# Editing a helical minibinder against a Spo0A C-terminal domain

The target was a sporulation initiation factor Spo0A C-terminal domain-containing protein from Cuneatibacter sp. NSJ-177, or possibly one domain of it.

Target sequence: MYTKLVKSVILRIAGRPTAIGYRQLTKAVTLVYQSGGTDRNLTTVIYPQIAEEMGSTPQTVARNIARAVEDCWEHGDRKNLEGIARRRLNEKPSPGELIYYIYQYCADMLDGRIKQ

Starting 94-residue minibinder: MSFTDRILSRIENAIDRLAAAFNNDDFTDAQIDDQIDKFLDLEFDFEDVEDQLGGGGGRRRRRRLRRLRRRFYRLIRRLRRRRRRRRRRRRRRH

In silico complex, binder last:
Amino acid sequence: MYTKLVKSVILRIAGRPTAIGYRQLTKAVTLVYQSGGTDRNLTTVIYPQIAEEMGSTPQTVARNIARAVEDCWEHGDRKNLEGIARRRLNEKPSPGELIYYIYQYCADMLDGRIKQ
Amino acid sequence: MSFTDRILSRIENAIDRLAAAFNNDDFTDAQIDDQIDKFLDLEFDFEDVEDQLGGGGGRRRRRRLRRLRRRFYRLIRRLRRRRRRRRRRRRRRH
């Protein structure tokens, strides 16, 4: 349920939704949710776990997700991105910021605090 | 100097080298693409610093990281725009 919601939200902000980085972004948000969403451990836990699952390296995962974030910013729907972040965005968010925005938005939707 | 400050300084030096390369206009389109890809590998270092900074106590370093990231992506965008302009010039010559 959570992962399907994350995919649908990412599709609303993606510019080029077929990029590998969007799959890795989905996994990252899902892993943050499964960990309770309290602390960031992107380089020590999240990225290494994605890299292991997909036969890659943490550095490559970081690059792929950063490219997806850049794609959202440059080619995606900026209004939808700001809607997911629930704030105005004067500059491109970091990968960690976007992961957390999506995580929080989807969690609040499941809890009924945000309407579709 | 702390470990985090050393990483931030390494990032800043890499950005300075990218800026210097941009100013010289010596790169071919392929070399520009190589530079962009090479510097996008810094994303792990950006995230590593953010993870280490965590919450409070890191506000000044977090602001510095934000400025470096902003400068980094501004340079990347300028390099990509310069490549697009060169492609348009080559097309118009043919």

The modelled site on the target included a loop from Arg40 to Thr44 and uncharged surface at Tyr47, Pro58, Gln59, Ala62, Ala66 and Pro95. Arg63, Arg67 and Lys92 supplied positive charge, and Glu70, Glu74 and Glu91 negative charge.

All structures and outcomes here came from computation, and no affinity was measured. Each candidate was compared with the parent sequence, meaning the best design up to that point. The first parent sequence was the starting design, which could not be placed on the target with confidence.

## Candidate 1: E47M and E50A

The predicted effect of E47M with E50A was negative. Two glutamates on binder helix 2 became nonpolar, but neither version had a trustworthy binding mode, so contacts could not explain the result.

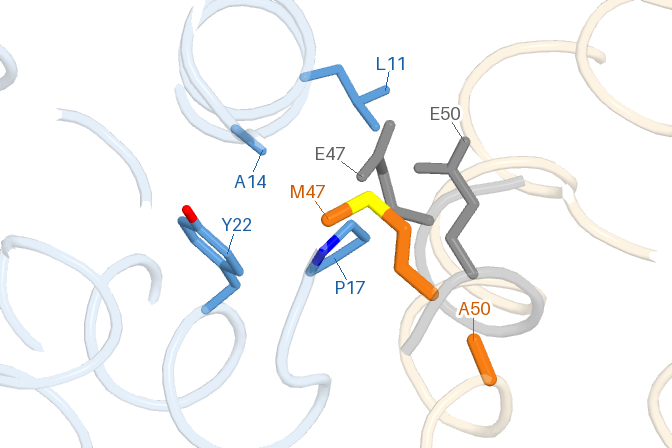
E47M and E50A near target Leu11, Pro17 and Tyr22, with the old binder overlaid on the new pose; close-ups show old side chains in gray, new ones in orange and target residues in blue. Each close-up shows one of several predicted models, with close polar atoms joined by dashes; the text goes by what most predictions agree on, which may be fewer bonds.

## Candidate 2: D41G, F44V and Y73S

Together, D41G, F44V and Y73S were predicted to destabilize the complex. Binder helix 2 lost a charge and an aromatic ring, and helix 3 lost another ring. Glycine and valine are poor helix formers, which may have mattered, but the placement remained uncertain.

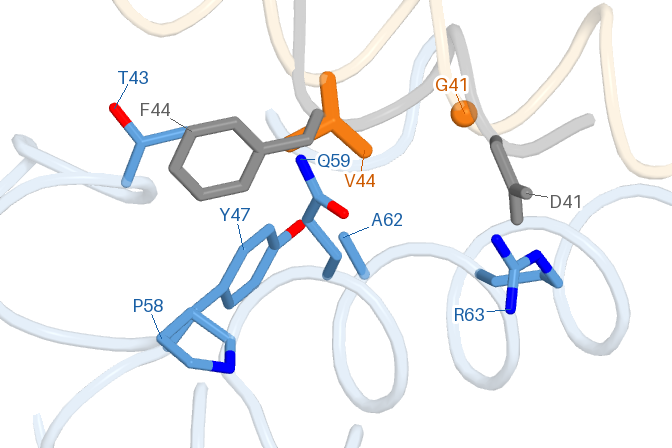
F44V and D41G with target Thr43, Tyr47, Pro58 and Arg63.

## Candidate 3: F44M, E50D and R77T

F44M, E50D and R77T had a negative predicted effect. On binder helix 2, a ring became a flexible chain and an acid was shortened, while helix 3 lost a positive charge. No reliable pose emerged to show which change mattered.

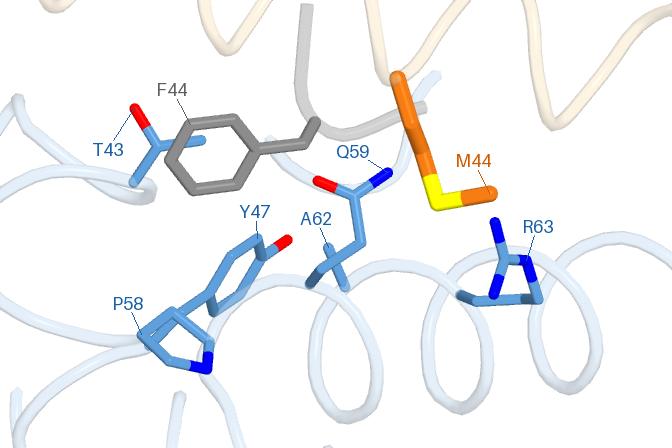
F44M beside target Thr43, Tyr47, Pro58 and Ala62.

## Candidate 4: E50I and R80N

Pairing E50I with R80N was predicted to be destabilizing. A branched hydrocarbon replaced an acid on binder helix 2, and a short amide replaced an arginine on helix 3. The interface stayed unresolved.

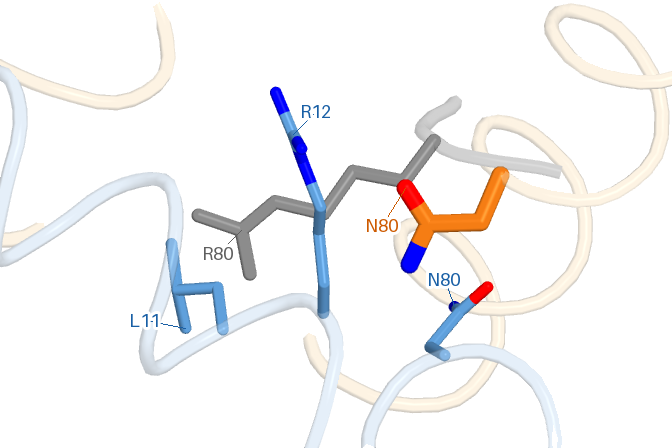
R80N near target Leu11, Arg12 and Asn80, with the old binder overlaid on the new pose.

## Candidate 5: D51S

For D51S alone, the predicted effect was negative. Trading a carboxylate for a hydroxyl on binder helix 2 apparently removed something useful, although the models were too uncertain to identify a partner.

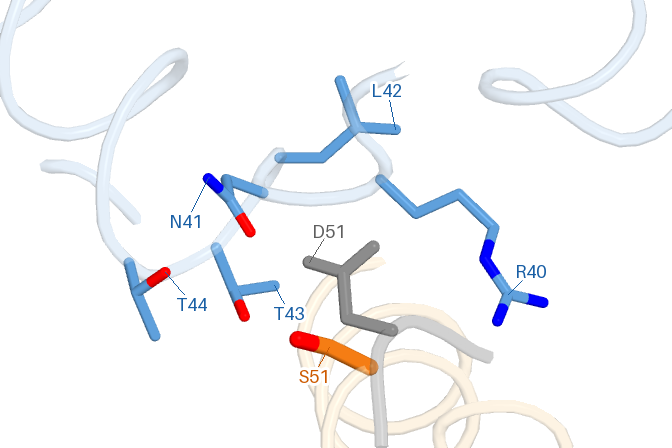
D51S beside target residues Arg40 through Thr44.

## Candidate 6: E50D

E50D was predicted to destabilize the complex. This edit on binder helix 2 kept the charge and removed one methylene. Shorter reach or lower helix propensity could have been responsible, but there were no dependable contacts to check.

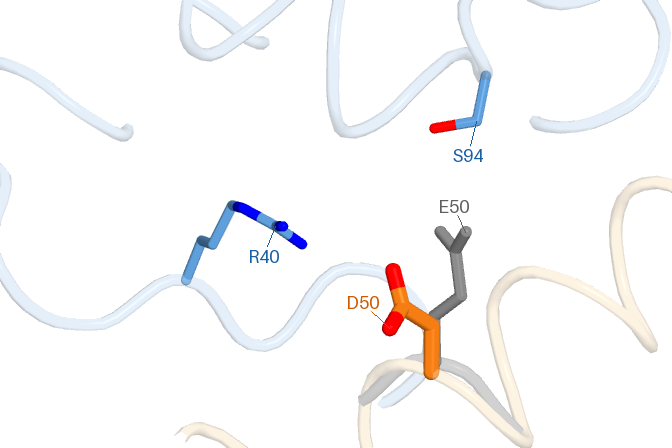
E50D with target Arg40 and Ser94.

## Candidate 7: R70F

The prediction for R70F was negative. An aromatic ring replaced a charge on the binder's arginine-rich helix 3, without yielding a credible pose or a structural explanation.

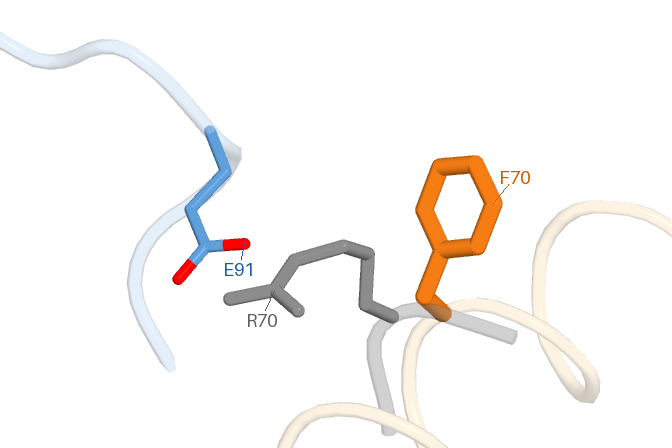
R70F with target Glu91.

## Candidate 8: D51F, R66H and I76H

Combining D51F, R66H and I76H was predicted to destabilize the complex. Binder helix 2 exchanged a small acid for a bulky ring, and helix 3 received two histidines. The binding mode was still undefined, and the starting design remained the parent sequence.

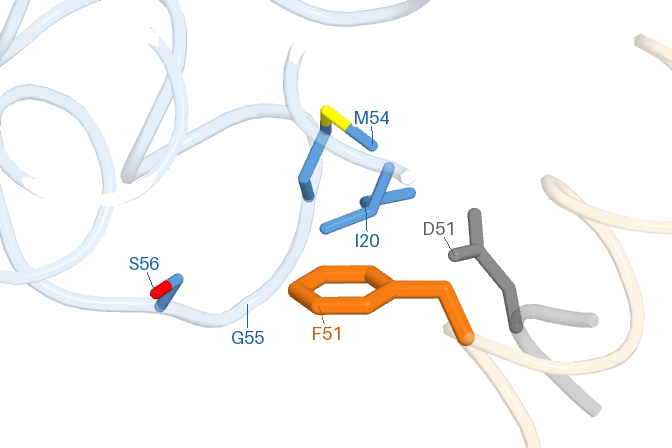
D51F near target Ile20, Met54 and Ser56, with the old binder overlaid on the new pose.

## Candidate 9: Y73F

Y73F had a positive predicted effect and was carried forward. With one hydroxyl removed from helix 3, the binder took up a well-defined pose in which its Phe73 lay against target Glu70, Glu74 and Lys92.

The plain ring may have suited the hydrocarbon portions of those long side chains better than tyrosine did. That remained an inference, because there was no reliable tyrosine-containing complex to compare.

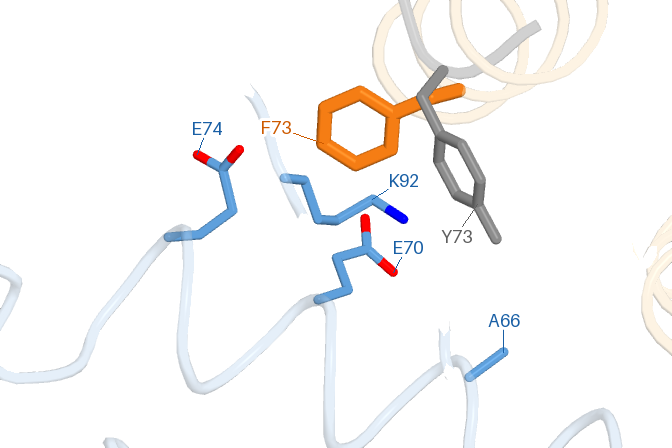
Y73F among target Ala66, Glu70, Glu74 and Lys92.

## Candidate 10: D41A and D51E

D41A with D51E was predicted to destabilize the complex severely. On helix 2 of the parent sequence, Asp41 formed a salt bridge with target Arg63. Binder Asp51 nestled against target Arg40, Asn41 and Leu42, hydrogen bonding to the backbone of Leu42 and Thr43 and to the Thr43 side chain.

After the edits, the binder could no longer be placed reliably. Alanine cannot form a salt bridge, and glutamate may have been too long for the loop's hydrogen-bond geometry. This candidate alone could not separate those explanations.

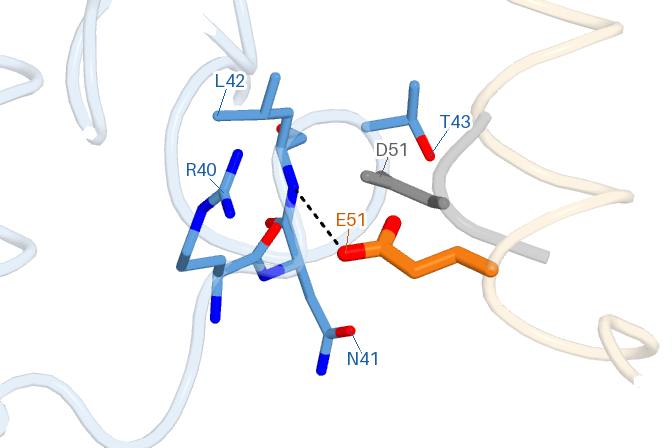
D51E beside target Arg40, Asn41, Leu42 and Thr43.

## Candidate 11: F44Y and F73R

The predicted effect of F44Y with F73R was negative. On binder helix 2, Phe44 had rested against target Thr43, Pro58, Gln59 and Ala62, and tyrosine kept those neighbors while adding Tyr47. On helix 3, Arg73 gave up the phenylalanine's contacts for a salt bridge with target Glu91.

The binder also moved. Its Asp37 paired with target Arg67, its Leu40 shifted from target Arg63 to Arg67 and Glu70, and its Glu50 lost a hydrogen bond to target Ser94 while escaping the like charge of Glu97. This mix of gains and losses did not explain the decline.

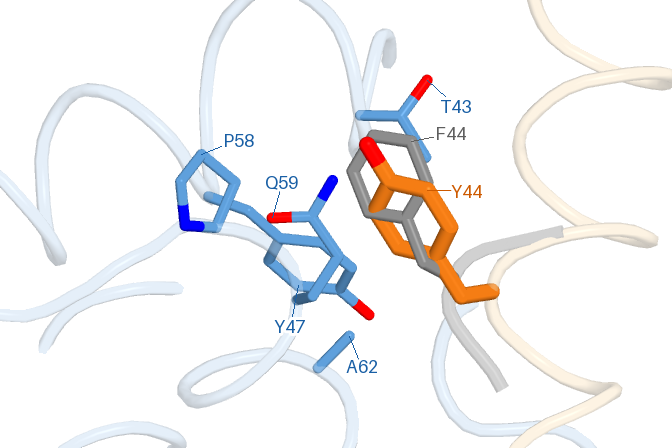
F44Y among target Thr43, Tyr47, Pro58, Gln59 and Ala62.

## Candidate 12: E47M and R77L

E47M and R77L had a strongly negative predicted effect. Binder Glu47 on helix 2 had touched target Tyr47 and Pro95, while binder Arg77 on helix 3 had formed a salt bridge with target Glu74. With both made hydrophobic, the pose became uncertain. Presumably one or both polar groups had helped to hold the binder in place.

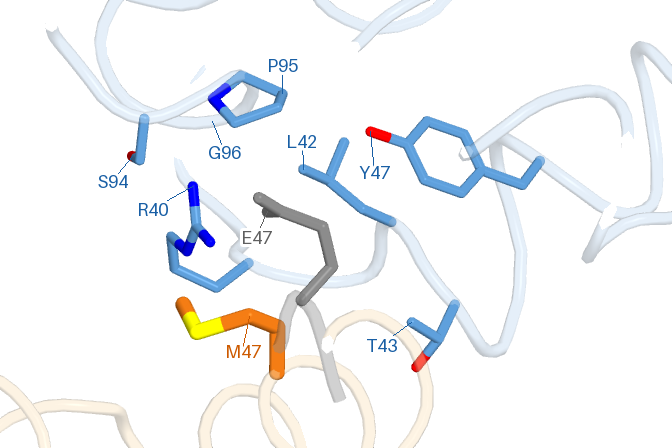
E47M overlaid on the earlier pose, near target Leu42, Tyr47 and Pro95.

## Candidate 13: D48Q, F73R and R80Q

D48Q, F73R and R80Q were predicted to stabilize the complex greatly, and all three entered the parent sequence. On binder helix 2, Gln48 still touched target Thr43 but lost the aspartate's hydrogen bond. On helix 3, Arg73 replaced the ring's packing with salt bridges to target Glu91 and Glu97.

Binder Arg80 had paired with target Glu70 while sitting close to the like charge of Arg67. Neutral Gln80 hydrogen bonded to Glu70 and touched Glu74, plausibly keeping a polar contact without the repulsion.

As the pose shifted, binder Asp37 gained a salt bridge with target Arg67, and binder Leu40 moved from Arg63 to Ala66 and Arg67. Binder Glu47 and Glu50 lost contacts with target Pro95 and Ser94, respectively. No single edit could take the credit, especially since F73R had also appeared in the unfavorable candidate 11.

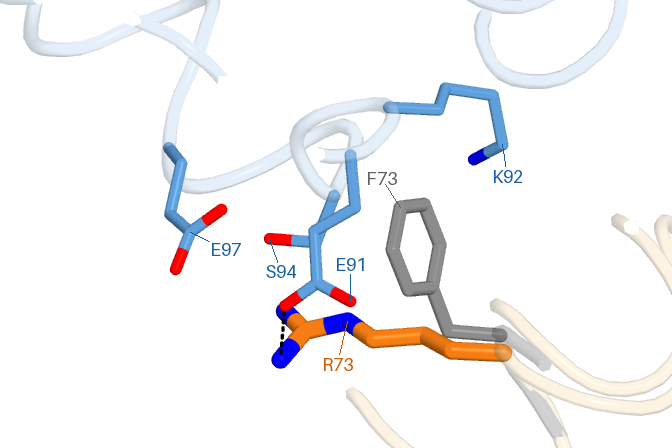
F73R near target Glu91, Lys92 and Glu97, with the old binder overlaid on the new pose.

## Candidate 14: E43K, D51V and R83K

A large destabilization was predicted for E43K, D51V and R83K. On binder helix 2, Glu43 had lain against target Ala66 and Pro95 and paired with Lys92, while Asp51 had hydrogen bonded to target Leu42 and Thr43. Binder Arg83 on helix 3 had bridged target Glu70 and Glu74.

The edited binder had no dependable pose. Its Lys43 may have repelled target Lys92, valine could not reproduce the aspartate's hydrogen bonds, and Lys83 may have spanned two acids less well than arginine. Any of these could have contributed.

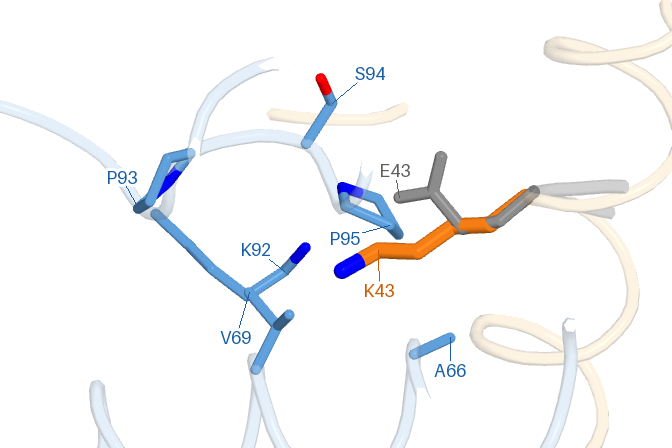
E43K overlaid on the earlier pose, near target Ala66, Lys92 and Pro95.

## Candidate 15: E47A

On its own, E47A had a strongly negative predicted effect. Binder Glu47 had fitted against target Leu42 and Tyr47 and hydrogen bonded to that tyrosine, whereas alanine made no persistent contact.

The binder shifted, its Leu40 leaving target Ala66 and Glu70 and its Glu43 losing target Lys92. This single edit suggested that glutamate's reach and carboxylate helped to position the rest of helix 2.

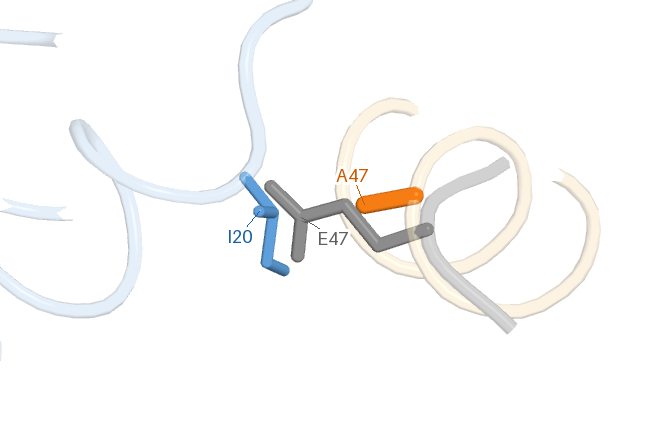
E47A near target Ile20, with the old binder overlaid on the new pose.

## Candidate 16: R10K and F44Y

R10K with F44Y was predicted to stabilize the complex, giving a new parent sequence. Binder position 10 on helix 1 made no lasting target contact before or after. Binder Tyr44 touched the same target residues as Phe44 had: Thr43, Tyr47, Pro58, Gln59 and Ala62.

A hydroxyl might have suited this partly polar patch, but the unchanged contacts did not account for the gain, and R10K could have contributed indirectly. Given candidate 11, any benefit of tyrosine may have depended on the surrounding sequence.

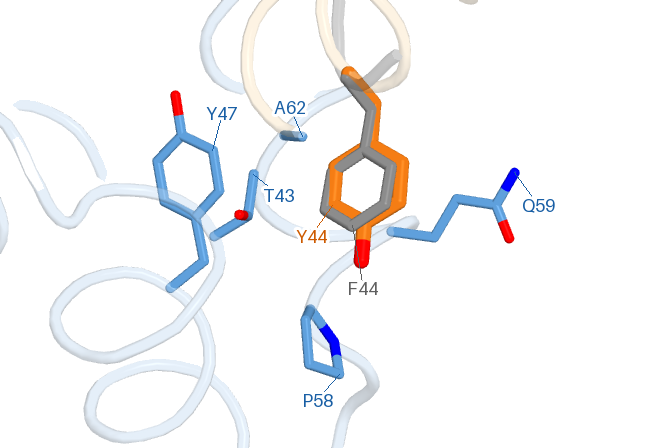
F44Y against target Thr43, Tyr47, Pro58, Gln59 and Ala62.

## Candidate 17: D33E and G58S

The predicted effect of D33E with G58S was essentially neutral, and the parent sequence was retained. Neither binder position 33 on helix 2 nor position 58 in a loop engaged the target consistently in either version, which probably explained the tolerance.

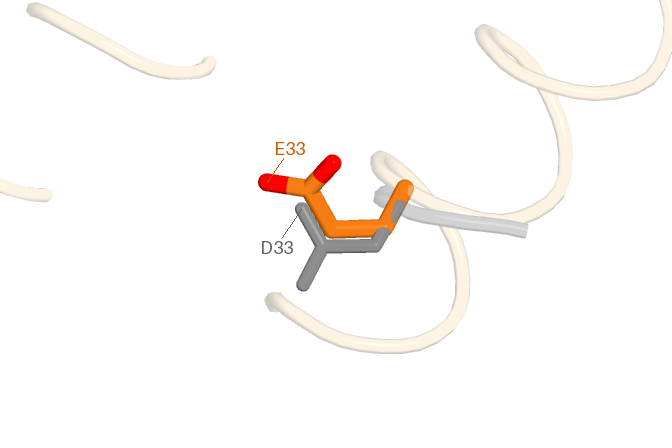
D33E, with no target residue near enough to draw.

## Candidate 18: A14G, D41A and F72Y

A14G, D41A and F72Y left predicted stability about the same and were not kept. Binder position 14 on helix 1 had no regular target partner in either form. On helix 3, Tyr72 grazed target Lys92, where Phe72 had made no sustained contact.

Binder Ala41 only brushed target Arg63, so that salt bridge appeared dispensable here. In hindsight, this pointed toward D51E as the main problem in candidate 10, although the parent sequence and accompanying edits differed.

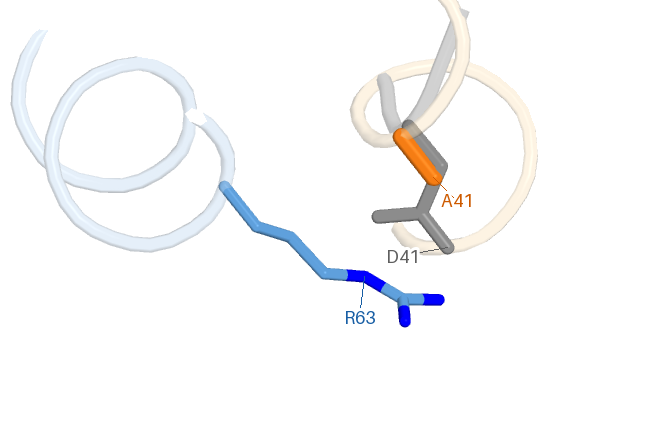
D41A beside target Arg63.

## The resulting design

Candidate 16 was the best overall, with a confidently modelled interface and a large predicted improvement over the start. It carried R10K, F44Y, D48Q, Y73R (by way of phenylalanine) and R80Q.

Final sequence: MSFTDRILSKIENAIDRLAAAFNNDDFTDAQIDDQIDKFLDLEYDFEQVEDQLGGGGGRRRRRRLRRLRRRFRRLIRRLQRRRRRRRRRRRRRH

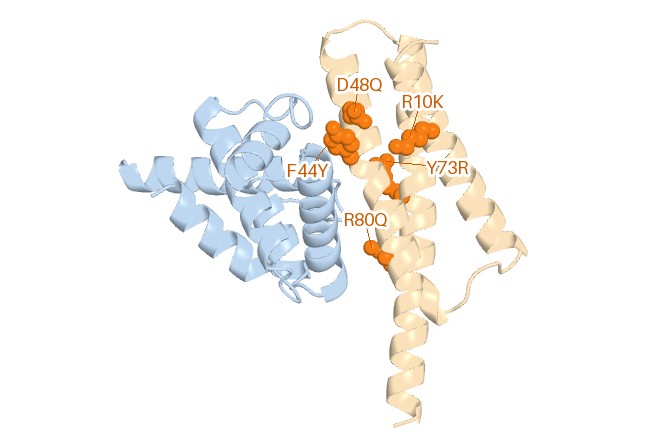
The final complex, with the target in pale blue, the binder in pale orange and side chains that differ from the start as orange spheres.

## What this target wants from a binder

The predictions favored an acidic helix 2 with hydrophobic side chains set between the charges. Binder Glu47, against target Leu42 and Tyr47, had the clearest individual support. Binder Asp51 suited the target's Leu42 and Thr43 backbone, and every candidate that replaced it fared worse. An aromatic residue at binder position 44 covered the patch around target Pro58 and Ala62, while binder Leu40 rested on target Arg67 and Glu70. Binder Asp37 and Glu43 paired with target Arg67 and Lys92, respectively.

On helix 3, the predictions favored positive or polar side chains facing the target's acids. In the final model, binder Arg73 and Arg77 paired with target Glu91, Arg83 with Glu70 and Glu74, and Arg84 with Glu74. Neutral Gln80 fitted where arginine had approached target Arg67. These preferences rested on modelled contacts and combined edits.

The predictions argued against trimming binder Glu47 or changing the length or charge of Asp51. Less directly, they discouraged a positive charge at binder position 43, loss of the ring at 44, and hydrophobic replacements for the charged residues at 47 and 77.